A minibinder against an actinomycete acetyltransferase

An arginine projects from one of the target's helices, offering a binder both a positive charge and a long stem to rest against. The target is a GNAT family N-acetyltransferase from Actinomycetes, possibly just one domain of it, and the binder is a helical protein of 64 residues. Every structure here is predicted and every outcome is a computed interface score, with no experiment to confirm either.

Target sequence: MRRKRTAGASREPTPARGTLVHVSYDSPAARELTRALHAEQRATYGRADDPEATEPAEFAPPKGAFLVVVRPGGAALACGGWRTAAGATAEIKRMYVSPAARGHGLGSHILAALESDARSHGMTRVILETGVRNLAALALYTRRGYAPIAPYVAGRDPRVNRALGKPLVAGG

Starting binder: MSEKELIKELMEAMKDLVPPSKDPEKARELYKKYYKRYKNATLEEVQEYYLKFLDFLLKEQNEQ

That arginine is R143. It shares a helical stretch of the target with L135, L138, A139 and T142, while nearby loops supply V132 and A147 to A150, and a strand supplies R162 to L164. The binder meets this surface with its first and third helices. In the text, positions up to 64 are the binder's and those above 130 are the target's.

What does L54Y, in the third helix, do to the starting design? It is predicted to boost binding. Leucine touches only the target's P148, whereas tyrosine also reaches R162, A163 and L164 and hydrogen bonds to the backbone of I149 and A163. Nearby, Y50 gives up a backbone hydrogen bond to L138 but settles against T142, and L10 gains A139. The ring probably bridges loop and strand, with its hydroxyl anchored to backbone groups that leucine cannot engage. This becomes the best design so far.

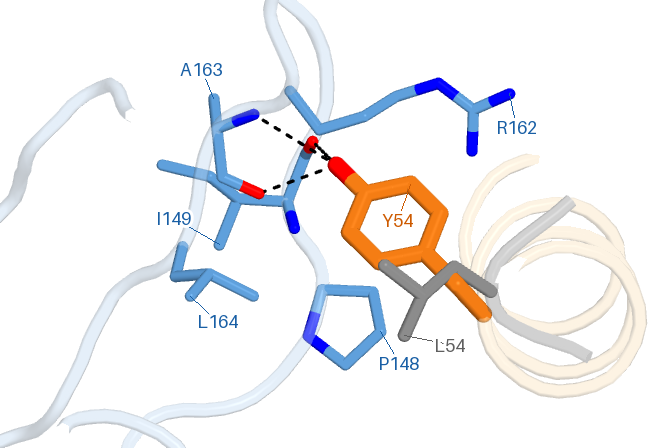
L54Y beside target P148, I149 and R162 to L164, with the old side chain gray, the new one orange and the target's residues blue. Throughout, dashed lines are the polar contacts of just the one model drawn; the text follows the consensus of the predictions, so the two can differ.

How does another aromatic residue compare, in Y54W? It is far inferior by the score. Tryptophan keeps the tyrosine's packing partners and adds L138, but the backbone hydrogen bonds disappear. Y50 also stops packing against T142, and L51 loses R162. The likely lesson is that this spot rewards a well-placed hydroxyl more than extra ring surface, so tyrosine stays.

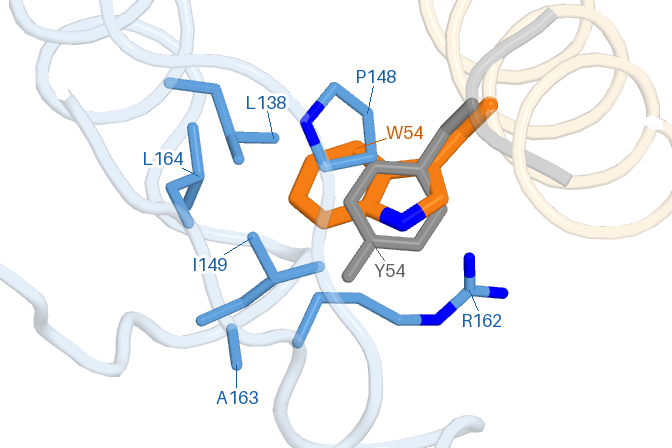
Y54W with target L138, P148, I149 and R162 to L164.

What follows from Q47M/L58V, both in the third helix? The pair is predicted to diminish binding sharply, and the binder can no longer be placed reliably. Q47 had hydrogen bonded to the backbone of V132 and rested on L135, while L58 lay against I149. Methionine cannot donate that bond, and valine is shorter and less suited to a helix, but the two effects cannot be separated here.

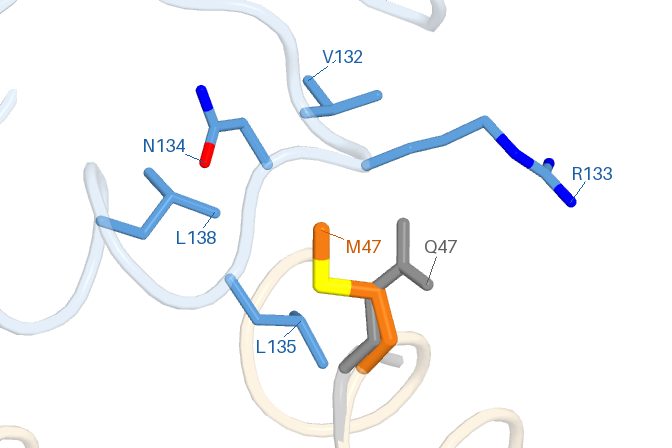
Q47M near target V132 to L135 and L138.

What is the effect of E12P in the first helix? It is computed to be highly unfavorable. Glutamate lies against R143, and proline makes no lasting contact with the target. Proline also lacks the backbone NH that a helix needs, so it may distort the segment that presents E9, A13 and D16 to the arginine.

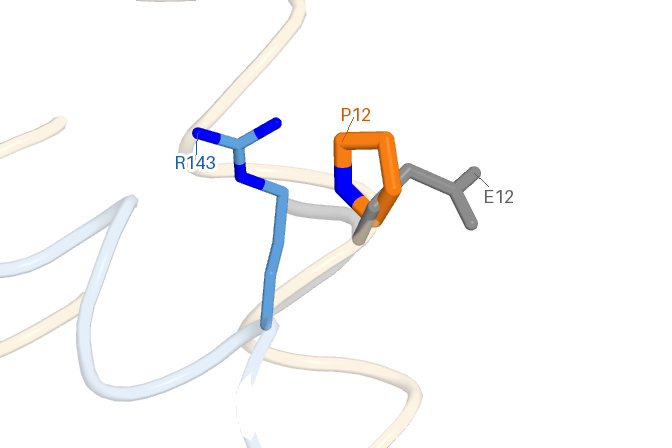
E12P and target R143.

How does D55E/Q61P fare? It is predicted to be severely damaging, leaving the binding geometry uncertain. D55 had formed a salt bridge with R162, and Q61 a hydrogen bond to the backbone of P148. Glutamate keeps the charge but moves it outward, while proline removes the side-chain amide and may disturb the end of the third helix. Either or both could be responsible.

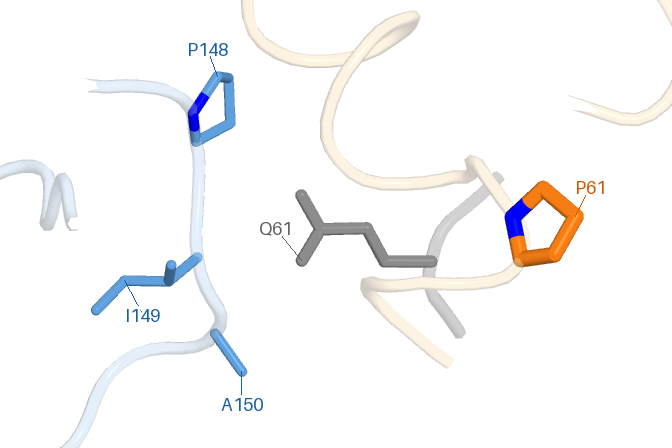
Q61P, with the variant laid onto the earlier design's pose, near target P148, I149 and A150.

What happens with E9D, which shortens an acid in the first helix? The design is inferior by the score. Both side chains form a salt bridge with R143, so the contacts do not explain the difference. Aspartate's shorter reach or weaker preference for helices may play a part.

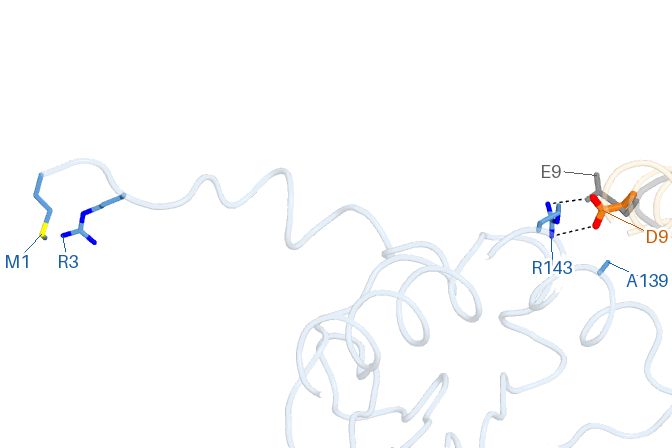
E9D with the target's A139, R143, M1 and R3.

What about L17V, further along that helix? It is predicted to diminish binding greatly, and no dependable pose emerges. Leucine spans T142 on the target's helix and A147 in the following loop. Valine is just as nonpolar in kind, but it is shorter and branches next to the backbone, so it probably cannot cover that distance.

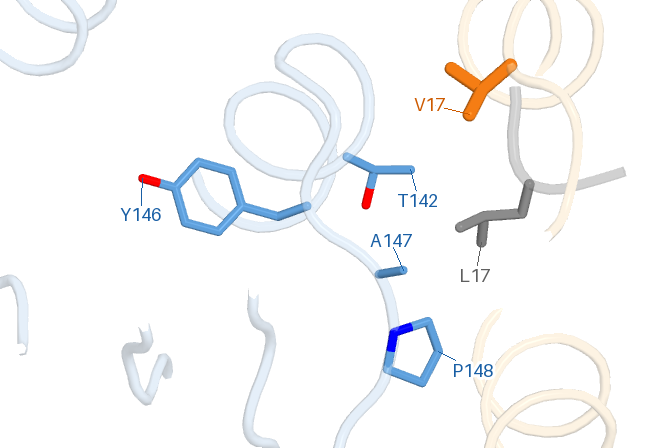
L17V, with the variant laid onto the earlier design's pose, near target T142, Y146, A147 and P148.

What comes of E12K/Q47R, which puts a positive charge on each contacting helix? The combination is computed to be favorable. K12 lies against R143 as glutamate did, despite now bringing like charges together. R47 still rests on L135 but lacks glutamine's hydrogen bond to V132. These contacts do not account for the gain, and neither mutation can be credited alone. They do show that the V132 bond and an acid at position 12 are dispensable in this combination. Both mutations join Y54 in the best design so far.

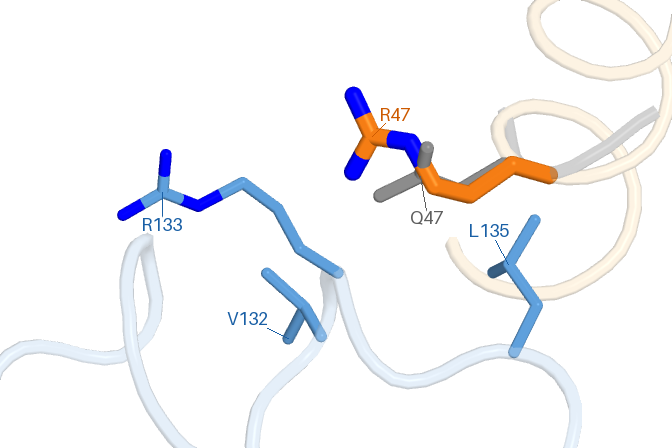
Q47R beside target V132, R133 and L135.

How does the design respond to P20H, in a binder loop? The mutation is predicted to be tolerated, with essentially no change in score. Proline has no stable contact with the target, whereas histidine reaches A147, and elsewhere L58 slips off P148. A new contact at the rim evidently need not improve the interface, and P20 is kept.

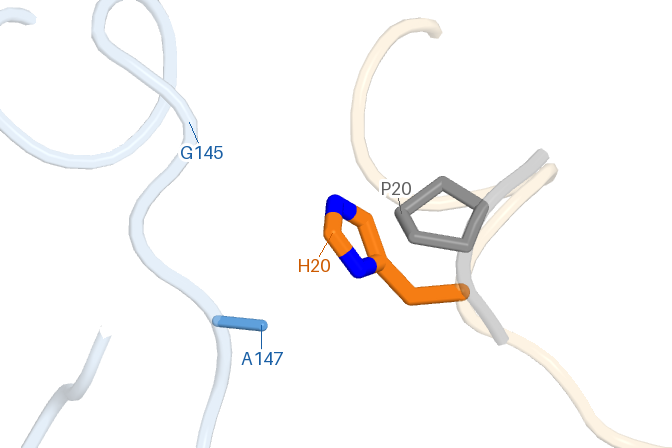
P20H near target G145 and A147.

What does E9D do now that K12 and R47 are present? It is computed to be unfavorable. This time aspartate only grazes A139 and R143, and the salt bridge is gone. That loss could contribute, but the earlier design with D9 scored lower even with the bridge intact. Together they suggest that glutamate's length or helical preference matters as well as its charge.

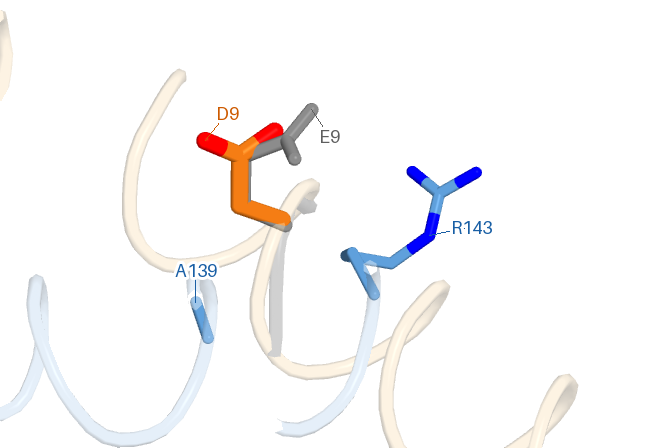
E9D with target A139 and R143.

Where does L10A, in the first helix, leave the design? It is far inferior by the score, with no trustworthy placement on the target. Leucine covers L135 and A139, a nonpolar patch on the target's helix. Trimming it to a methyl group probably leaves that patch poorly covered.

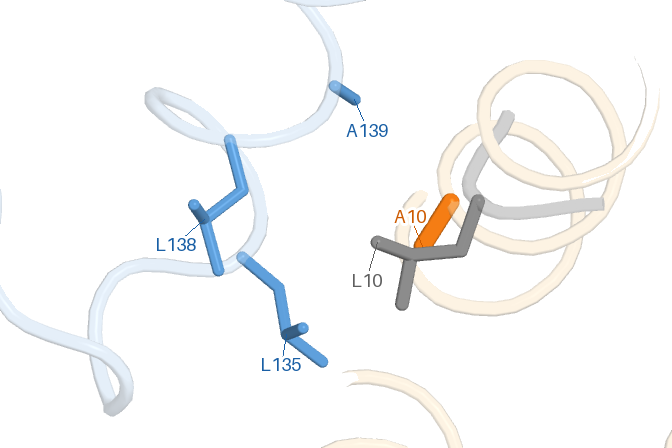
L10A near target L135, L138 and A139.

And A13Q, one turn along? It is predicted to be very damaging, and the pose is unresolved. Alanine sits against T142 and R143, where the two helices come close. A longer, polar glutamine probably has no room there.

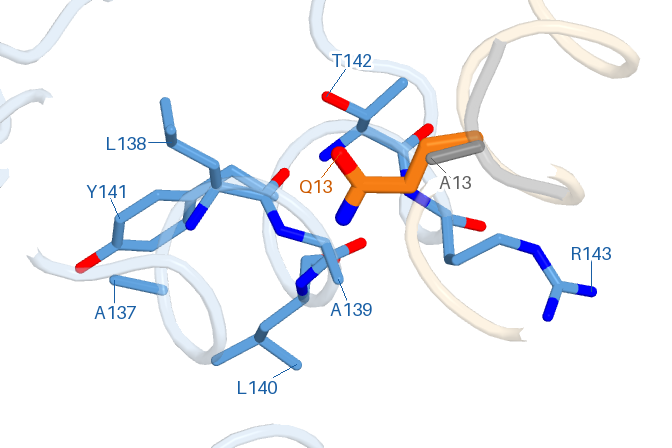
A13Q, with the variant laid onto the earlier design's pose, beside the target's A137 to R143.

What results from L10A/Y49W, which pairs the alanine with a change in the third helix? It is predicted to diminish binding, though less drastically than L10A alone. A10 keeps L135 but loses A139, which A13 picks up, and V46 and Y50 gain contact with L135. Meanwhile K12 leaves R143 and L17 leaves A147. Neither tyrosine nor tryptophan at position 49 has a steady hold on the target, so any compensation from W49 is presumably indirect. The best design so far keeps L10 and Y49.

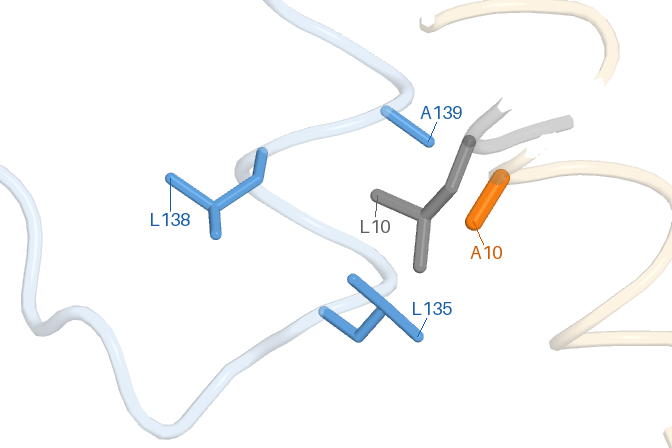
L10A, from the L10A/Y49W design, near target L135, L138 and A139.

What does R37K do in the second helix? It is computed to be strongly unfavorable. Neither residue makes a consistent target contact. L58 loses P148, but that also happens with P20H at no cost, so the contacts leave this result unexplained. Arginine may help support the binder's own fold.

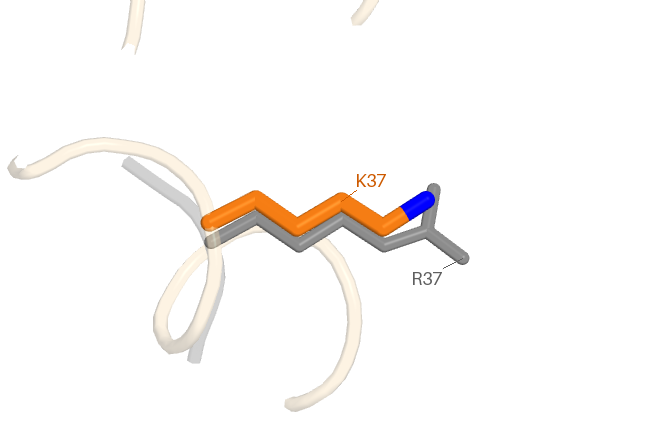
R37K, with no target residue close enough to be drawn.

How does S2T, near the binder's N terminus, compare? It is inferior by the score. Neither serine nor threonine engages the target, and no contact changes elsewhere, so the interface offers no explanation.

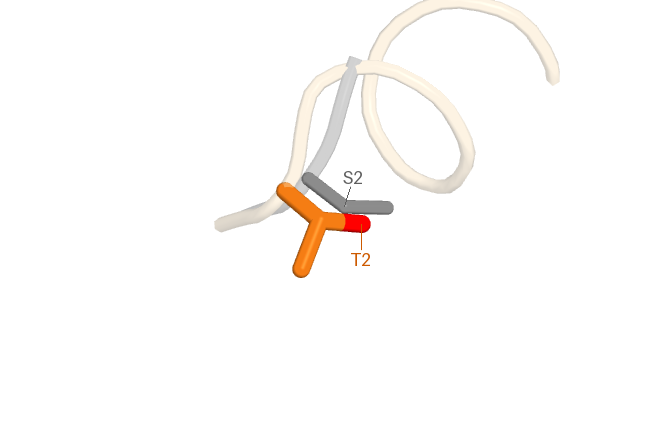
S2T, with no target residue near enough to be shown.

What is the outcome of L43V in the third helix? It is predicted to be damaging. Leucine rests on L135, which valine scarcely reaches. As at position 17, the shorter branched side chain seems to fall short of a surface that leucine covers.

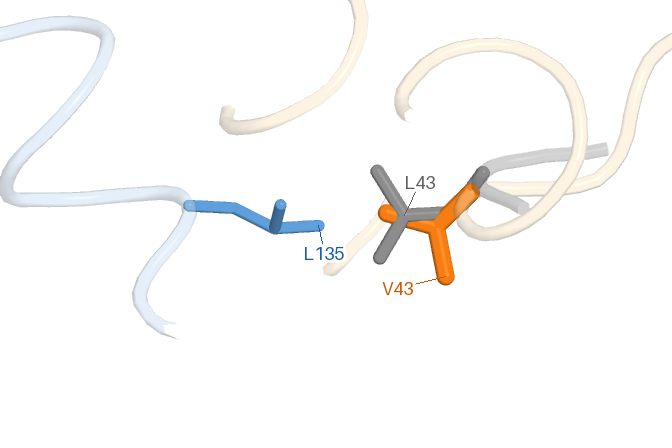
L43V and target L135.

The best design overall carries E12K/Q47R/L54Y. It is far superior to the starting design by the score, and its interface is predicted with confidence.

Final binder: MSEKELIKELMKAMKDLVPPSKDPEKARELYKKYYKRYKNATLEEVREYYLKFYDFLLKEQNEQ

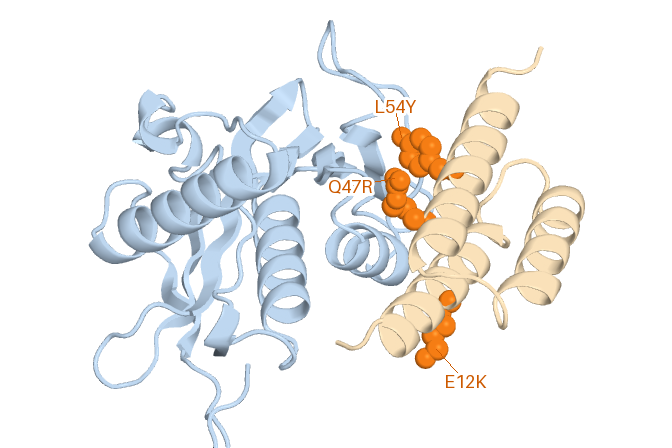
The whole final complex, with the target pale blue, the binder pale orange and the side chains that differ from the start as orange spheres.

Against this target, the predictions favor a tyrosine at binder position 54, packing between P148 and the R162 strand and hydrogen bonding to the backbone of I149 and A163. They favor full-length leucines at 10 and 43 over L135, a leucine at 17 across T142 and A147, and a small alanine at 13. R143 is met by salt bridges from E9 and D16, with glutamate preferred to aspartate at 9. K12 and R47 are favored as a pair. Y50 on T142, D55 on R162, and L58 and Q61 along the P148 loop complete the modelled interface, though none was tested alone.

The predictions argue against shortening the leucines at 10, 17 and 43, enlarging position 13, putting tryptophan at 54, or placing proline in the first helix. They also favor keeping S2 and R37, since even conservative mutations away from the target can lower the score.